# Side-chain chemistry at a nanobody interface with a PspA-associated domain

The site examined here, on a PspA-associated domain-containing protein from Bacillota, posed a mixed chemical problem. Helices, strands and loops placed carboxylates, which are costly to remove from water, beside aliphatic and aromatic groups that favor burial. A nanobody had to accommodate both within one footprint. All structures and binding outcomes described below were computed, and none was measured.

Target sequence: MIIRVLTEGQYRLDGNALAELDAMDDSLLDAVGAGDEQQFAERLRQVVELVQTRGKRIPDDELVESDLVIPAPDTTLEEARELFAGYPRNLR

Starting nanobody: QWQLVESGGGLVQAGGSLRLSCTASGFISRLKLVGWYRQTAGNEREWVAAITSSGYTFYADSVKGRFTISRDNAKNTVYLQMNSLKPEDTAVYYCAAGKWGLIILPSGEAYWGQGTPVTVSS

The two are predicted to dock like this:
């Protein structure tokens, strides 16, 4: 699966790492819903770390489409809530 | 694979109320985020409200305090209660859902309903 982390690049991720990512997405969504800025920032950092450490970086000169898009690591809780305007639209 | 069907649209006077329903063919609890969108002719779809599988709710500024989103997992249905309706609320209303949440967004298509028209007369 091809995952873009905005501002960071594209990564190939598969297997158990995808299942862990799916669970972390739940935690991110709950943090946004609860309005917990500290929990949101921590969970987003953990998501980006998972993708960057368990994934394989795709060179920037390869033109491949992403299957999933993750916001930039420094995305704030308020910025994350604005993504509802684009959901379910992609953040290409 | 989910199928979503909207209902409850119609003609209503300004200041009136309508309740829209979005019924899913699968277990709606497996959809991390369900949202309502609206569209007028010649414009892009505008986000209105969303509800998570955990029950958190979110609203666009233009509808806060007037619209309430809710869910009934036993009926596989998400509702949009629309109060204090204005002519500007006239649109076709769509529900949409995805298996991924807000932060991790698929590049592919979400599940969309067919739309239910709402007309608010002055």
């Amino acid at each position: 699966m091809i995952i873009r982390v905005l501002t960071e690049g594209q990564y190939r991720l598969d297997g158990n790492a995808l299942a862990e990512l799916d669970a972390m997405d739940d935690s991110l969504l709950d943090a946004v819903g609860a309005g917990d800025e500290q929990q949101f920032a921590e969970r987003l950092r953990q998501v980006v770390e998972l993708v960057q450490t368990r994934g394989k970086r795709i060179p920037d000169d390869e033109l491949v489409e992403s299957d999933l898009v993750i916001p930039a690591p420094d995305t704030t809780l308020e910025e994350a809530r604005e993504l509802f305007a684009g959901y379910p639209r992609n953040l290409r | 694979q989910w199928q979503l069907v909207e209902s409850g649209g119609g003609l209503v006077q300004a200041g009136g109320s309508l309740r829209l329903s979005c019924t899913a063919s699968g277990f709606i609890s497996r959809l991390k985020l369900v949202g309502w969108y609206r569209q007028t002719a010649g414009n892009e779809r505008e986000w209105v409200a969303a509800i998570t599988s955990s029950g958190y709710t979110f609203y666009a500024d233009s509808v806060k305090g007037r619209f309430t989103i809710s869910r009934d997992n036993a009926k596989n249905t998400v509702y949009l209660q629309m109060n204090s309706l204005k002519p500007e609320d006239t649109a076709v209303y769509y529900c949409a859902a995805g298996k991924w949440g807000l932060i991790i967004l698929p590049s592919g298509e979400a599940y969309w309903g067919q739309g239910t028209p709402v007309t608010v007369s002055s």

Residues are numbered sequentially along each chain, without an antibody numbering scheme. In the starting model, CDR1 faced target D22, D25 and D26, CDR2 lay along target L29 to A34, CDR3 reached between that helix and the strand around target V69, and the framework met target F84 to R89. Each variant was made from, and compared with, the best design so far, called the reference.

## CDR1, CDR2 and the acidic helix

With T52M+A97P, predicted binding went down sharply. Binder T52 had rested against target L29, while binder A97 had only grazed target Y87. The variant could not be placed reliably, so there were no new contacts to interpret. Methionine may have crowded the helix, or proline may have distorted the base of CDR3.

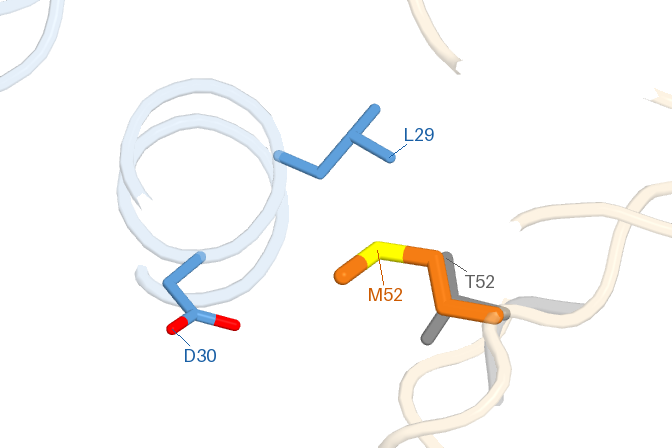
T52M is shown beside target L29 and D30, with the old side chain gray, the new one orange and target residues blue. These views use one predicted model apiece and draw its polar contacts as dashes; the discussion ignores those that don't recur across predictions.

After F58Y+W100F, the binder showed a loss in predicted affinity. In the reference, binder F58 covered target V32, G33 and F84, and binder W100 lay across target L21, D22, D25 and L68. No dependable pose emerged for the variant, leaving the effect of the added hydroxyl inseparable from that of the smaller ring.

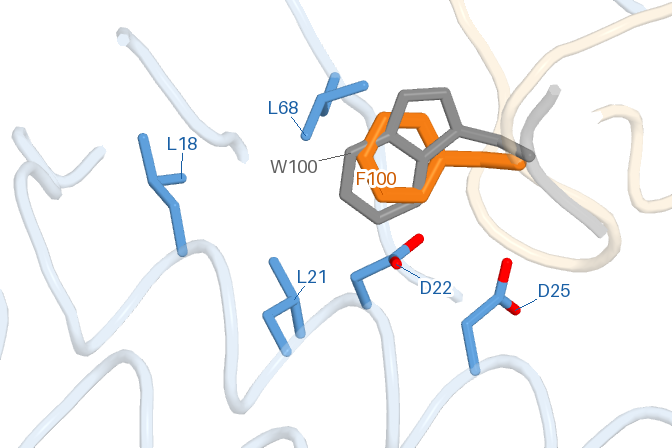
W100F is shown with target L18, L21, D22, D25 and L68.

With K32M, the binder was predicted to grip the target far worse. Binder K32 had formed salt bridges with target D22, D25 and D26 and a hydrogen bond to the D22 backbone. Methionine offers similar length without the charge, and the modelled complex became uncertain. This single mutation suggested that a cation facing the acidic cluster helped anchor the nanobody.

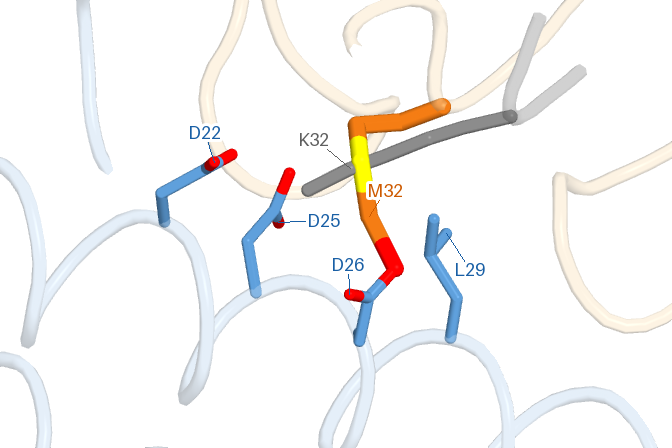
K32M is shown with target D22, D25, D26 and L29.

## CDR2 and the CDR3 loop

On introducing Y56L+L105F, computed binding went down. Binder Y56 had covered target D30, G33 and A34, whereas leucine only brushed L29 and G33, and the hydrogen bond from binder S54 to target D30 disappeared. Binder F105 kept the backbone hydrogen bond to target V69 and contact with Y87, exchanging L91 for L83. Loosening along the helix was a plausible cause, although neither mutation was isolated.

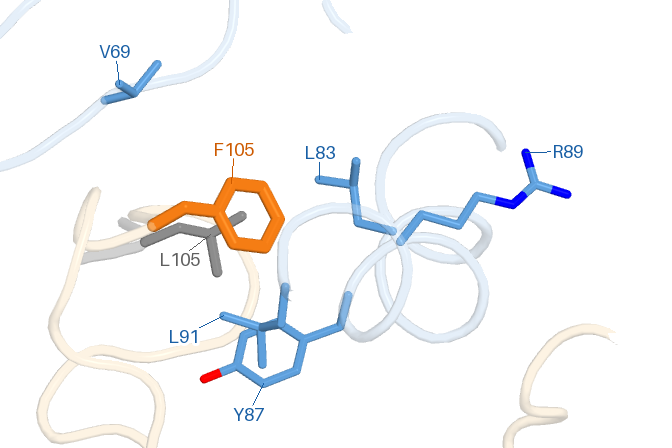
L105F is shown with target V69, L83, Y87, R89 and L91.

After S107F, predicted affinity was roughly level with the reference, which was retained. Binder S107 had hydrogen-bonded to the backbone of target S66 and D67, while phenylalanine merely skimmed target N90. Binder I104 gained contact with target L83. Either this compensated, or the serine's bonds had contributed little.

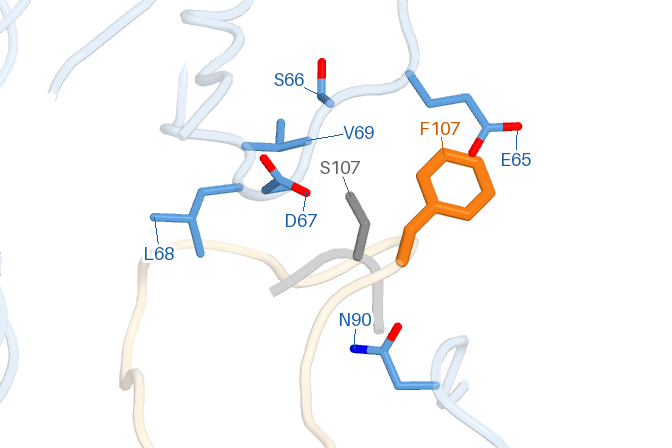
S107F is shown with target E65 to V69 and N90.

With Y56L+G108L, the modelled grip on the target weakened. Binder L108 reached target E65, where glycine had made no lasting contact, but binder L56 retained only target G33 from the tyrosine's patch. A second loss involving Y56L suggested that a broad ring suited the flat helix surface around this glycine better than a branched chain.

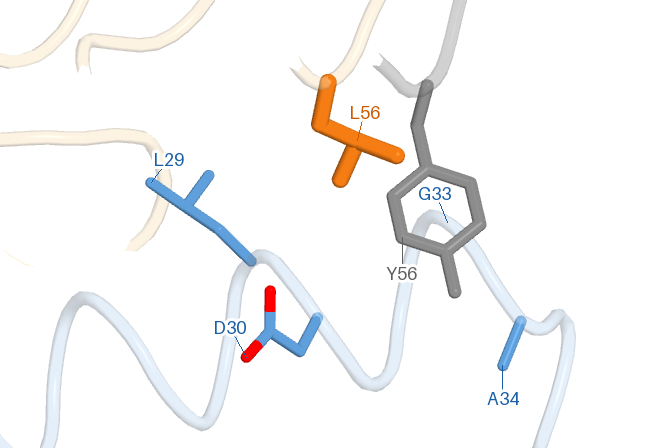
Y56L is shown with target L29, D30, G33 and A34.

Under I103V+I104M, predicted binding stayed about where it was, and the pair was not kept. Binder V103 still touched target L28 and P71, trading F40 for I70. Binder M104 kept target L21 and D25 but gave up L68 and I70. This hydrophobic stretch appeared to tolerate some redistribution of its packing.

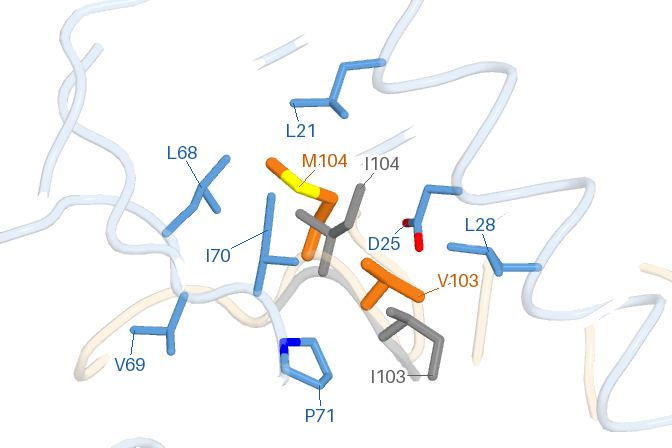
I103V+I104M is shown with target L21, D25, L28 and L68 to P71.

After Y56R+L102I, the binder showed a large loss in computed affinity. In the reference, binder Y56 lay on the helix and binder L102 met target V32 and F84, but the variant had no trustworthy placement. Replacing the ring with a flexible, charged chain fitted the earlier losses at position 56, though this pair alone could not assign the cause.

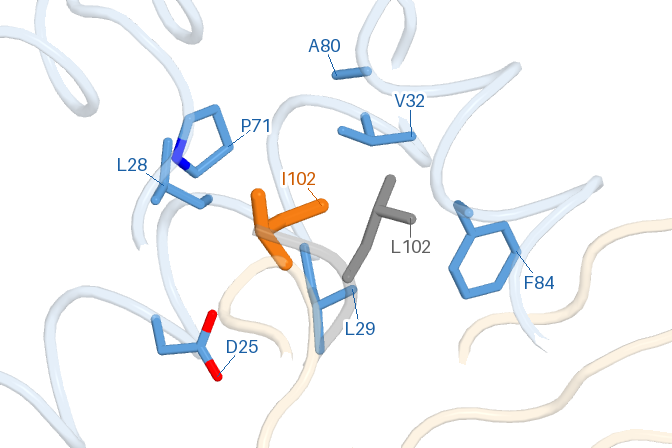
L102I is shown with target D25, L28, L29, V32, P71, A80 and F84.

With W100F+L105S, the binder was expected to hold the target about as well as before, and the reference stood. Binder F100 retained only its packing against target L68 and the backbone hydrogen bond to Y87. Binder S105 lost the leucine's links to target V69, Y87 and L91, just grazing D67 and L68. Binder K32 replaced T52 against target L29. The sparser contacts did not explain the neutral result.

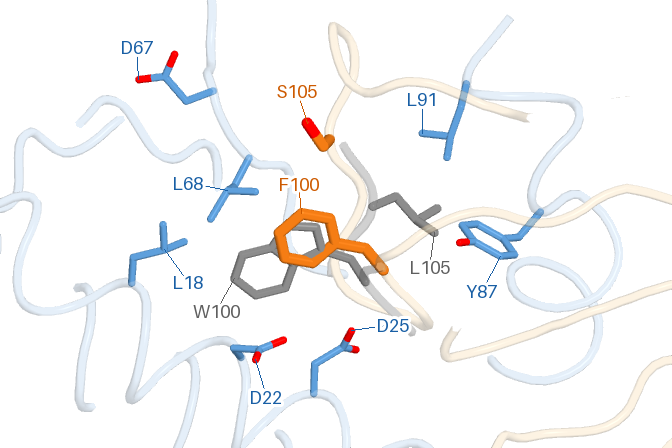
W100F+L105S is shown with target L18, D22, D25, D67, L68, Y87 and L91.

With Y56H+F58Q, predicted binding fell. Binder H56 kept target D30 and G33 but no longer reached A34. Binder Q58 stayed against target F84 and replaced packing on V32 and G33 with a hydrogen bond to the V32 backbone. The new polar bond apparently did not repay the reduced aromatic coverage.

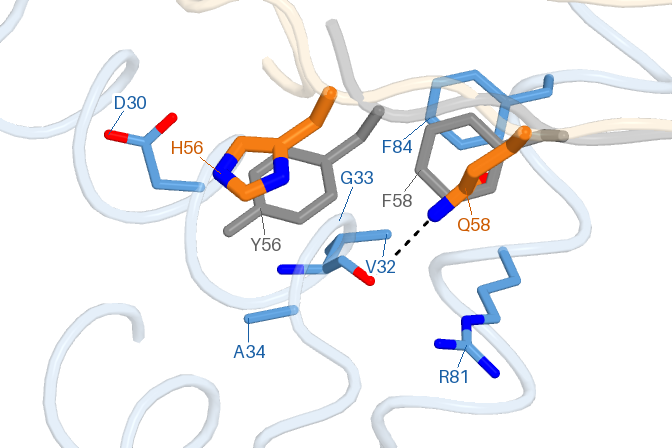
Y56H+F58Q is shown with target D30, V32, G33, A34, R81 and F84.

## The flanks of CDR3 and their neighbors

After G98R+E109D, the binder showed a gain in predicted affinity, and this variant became the reference. Binder G98 had scarcely reached target Y87, whereas arginine packed against it, as binder A110 now did too. Position 109 made no steady target contact with either side chain. Arginine's long chain and flat cationic head suit an aromatic partner, which offered a likely explanation, but an indirect contribution from E109D remained possible. The modelled CDR3 also sat differently, with binder L102 now reaching target F40.

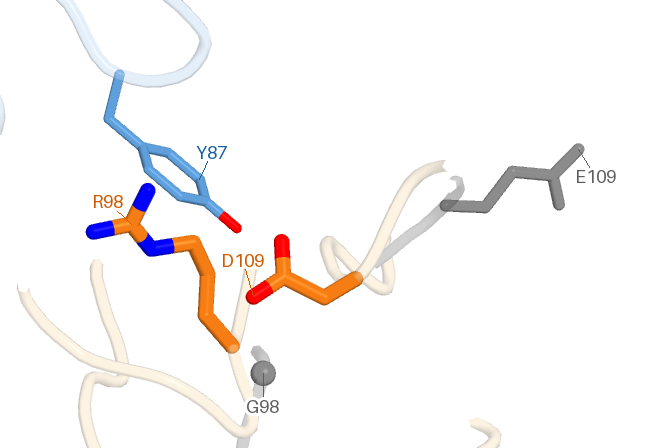
G98R+E109D is shown with target Y87.

With S54N+W100Y, the binder was predicted to grip less well than the new reference. Binder N54 preserved the hydrogen bond to target D30. Binder Y100 kept target D22 and L68 but lost L21 and D25, and framework Y37 lost its hydrogen bond to the backbone of target Y87. Since phenylalanine had been tolerated in one pairing, ring size alone seemed an incomplete explanation.

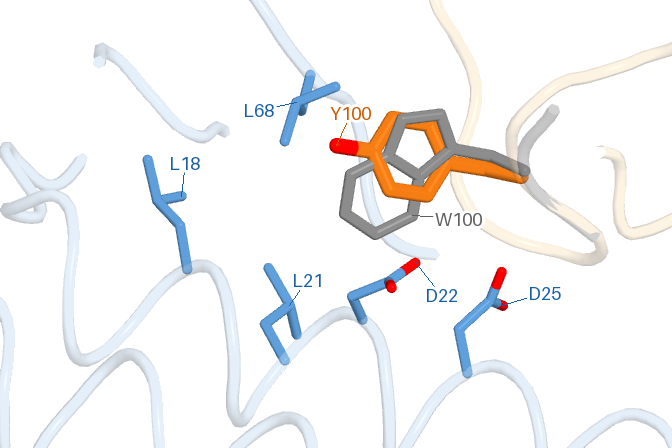
W100Y is shown with target L18, L21, D22, D25 and L68.

Under Y56G+A110I, computed binding declined. Glycine left the tyrosine's patch on target D30, G33 and A34 uncovered, although binder T52 regained target L29. Binder I110 touched target P88 where alanine had touched Y87. Either mutation could have contributed, but every variant lacking binder Y56 had fared worse, which pointed toward the missing ring.

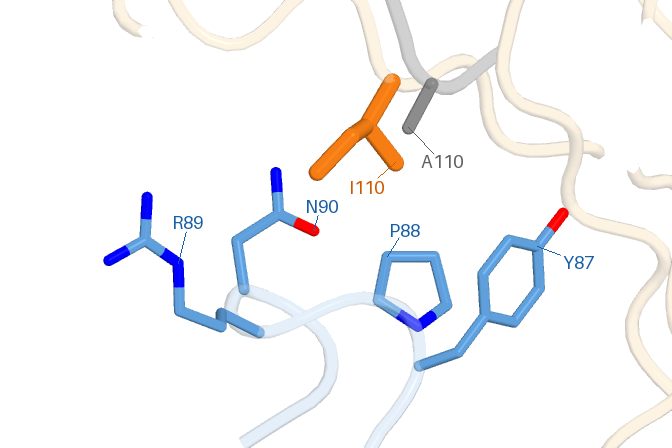
A110I is shown with target Y87, P88, R89 and N90.

## The CDR3 tip and the surrounding helix and strand

After A97F+I103V, the binder lost predicted affinity. In this reference, binder I103 lay against target L21, D25, L68 and I70. Valine kept the backbone hydrogen bond to D25 but no longer reached L21 or I70. Binder position 97 had no steady target contact before or after. Reduced packing or internal crowding by phenylalanine could have been responsible, and the earlier neutral pair containing I103V cautioned against blaming valine alone.

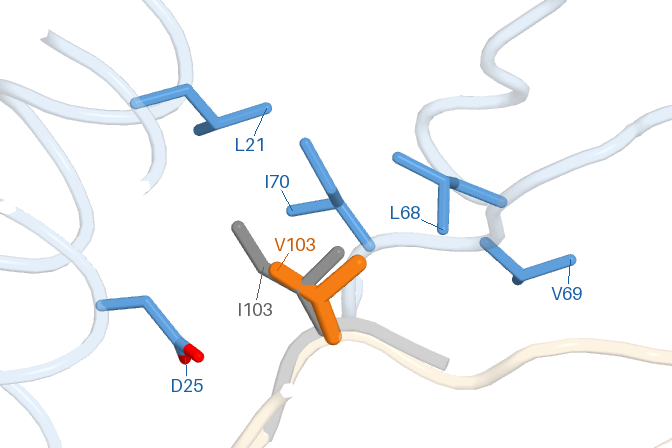
I103V is shown with target L21, D25, L68, V69 and I70.

With W100Y+G101N, the modelled grip became far weaker. Binder Y100 lost target L21. Binder N101 kept the glycine's backbone hydrogen bond to target D25 and added packing on D25 and L29 and a hydrogen bond to D26. However, the pose shifted, and framework Y37 lost both its packing and its hydrogen bond with target Y87. A side chain at position 101 may have gained local contacts by displacing the wider interface.

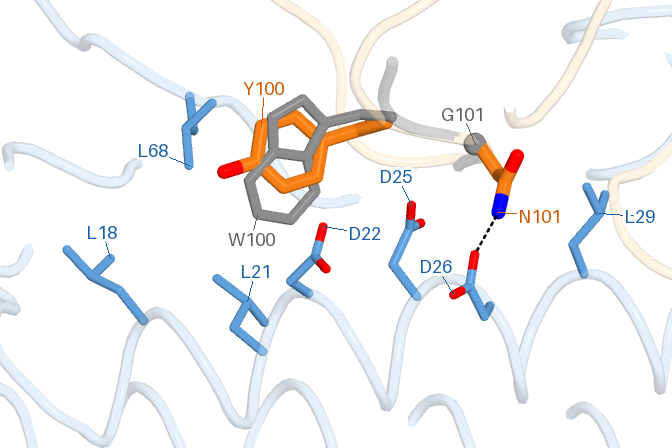
W100Y+G101N is shown with target L18, L21, D22, D25, D26, L29 and L68.

With L102I alone, predicted binding went up, and the mutation was carried forward. Binder L102 had contacted target L28, F40, A80 and L83. Isoleucine kept L28, F40 and the backbone hydrogen bond to D25, while exchanging A80 and L83 for target L29, V32 and P71. Branching nearer the backbone apparently fitted this hydrophobic recess better. This also made Y56R the likelier source of the loss with Y56R+L102I, although the reference had changed in between.

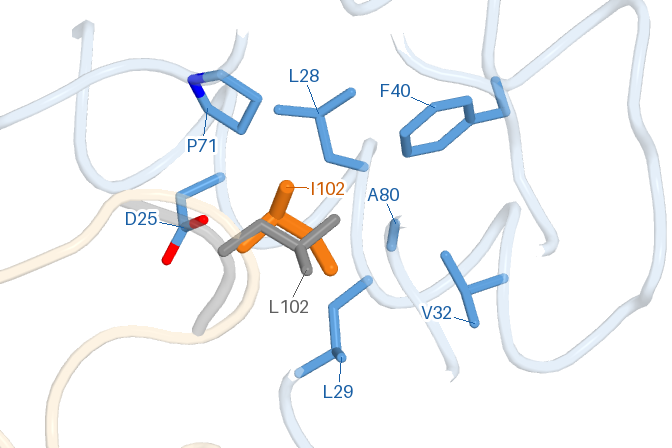
L102I is shown with target D25, L28, L29, V32, F40, P71 and A80.

After T52S+L105A, the binder gained computed affinity, and the variant became the reference. Binder S52 touched target L29 as threonine had, and binder A105, like the leucine in the preceding reference, only brushed target D67 and L68. Elsewhere, binder L33 gained target L29, binder I103 exchanged target L21 for I70, and binder I102 lost target F40. Smaller side chains may have let the loops settle, but the contacts did not single out either mutation.

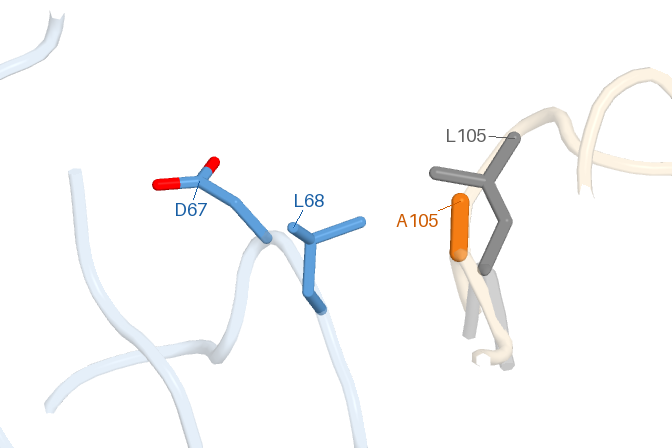
L105A is shown with target D67 and L68.

With S54G+A105S, the binder was predicted to grip about the same, and the reference was kept. Binder G54 only grazed target D30, to which serine had hydrogen-bonded, and binder position 105 remained at the fringe of target D67 and L68. The lost bond may have been worth little because water could replace it.

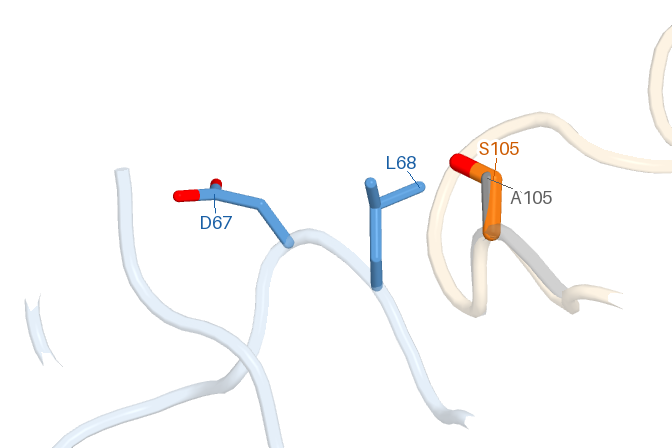
A105S is shown with target D67 and L68.

## The interface as a whole

The best design carried T52S+G98R+L102I+L105A+E109D. It was predicted to bind far better than the starting nanobody, and its interface was modelled with confidence.

Final sequence: QWQLVESGGGLVQAGGSLRLSCTASGFISRLKLVGWYRQTAGNEREWVAAISSSGYTFYADSVKGRFTISRDNAKNTVYLQMNSLKPEDTAVYYCAARKWGIIIAPSGDAYWGQGTPVTVSS

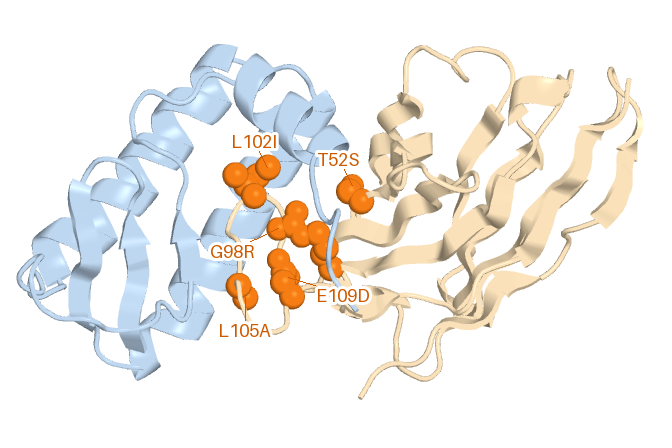
The final complex is shown with the target pale blue, the binder pale orange and side chains that differ from the start as orange spheres.

The predictions favored a binder that met the acidic helix with charge and covered the adjacent nonpolar surface closely. Binder K32 supplied the cation for target D22, D25 and D26, and aromatic Y56 and F58 covered the helix around target G33. In CDR3, the favored arrangement combined a large ring at 100, glycine at 101 and isoleucines at 102 and 103, with the backbone of 101 to 103 hydrogen-bonded to target D25. Of the adopted mutations, only L102I was shown to help on its own. Binder R98, introduced alongside D109, engaged target Y87, while framework Y37, W47 and W112, which were never varied, covered target F84, A85, Y87 and P88.

The predictions also favored small residues at binder positions 52 and 105, taken together, and tolerated the loss of hydrogen bonds from 54 and 107. They argued against neutralizing K32 and, on the less direct evidence of paired mutations, against replacing Y56, making position 58 more polar, placing tyrosine at 100, enlarging G101, or putting proline or a bulky ring at 97.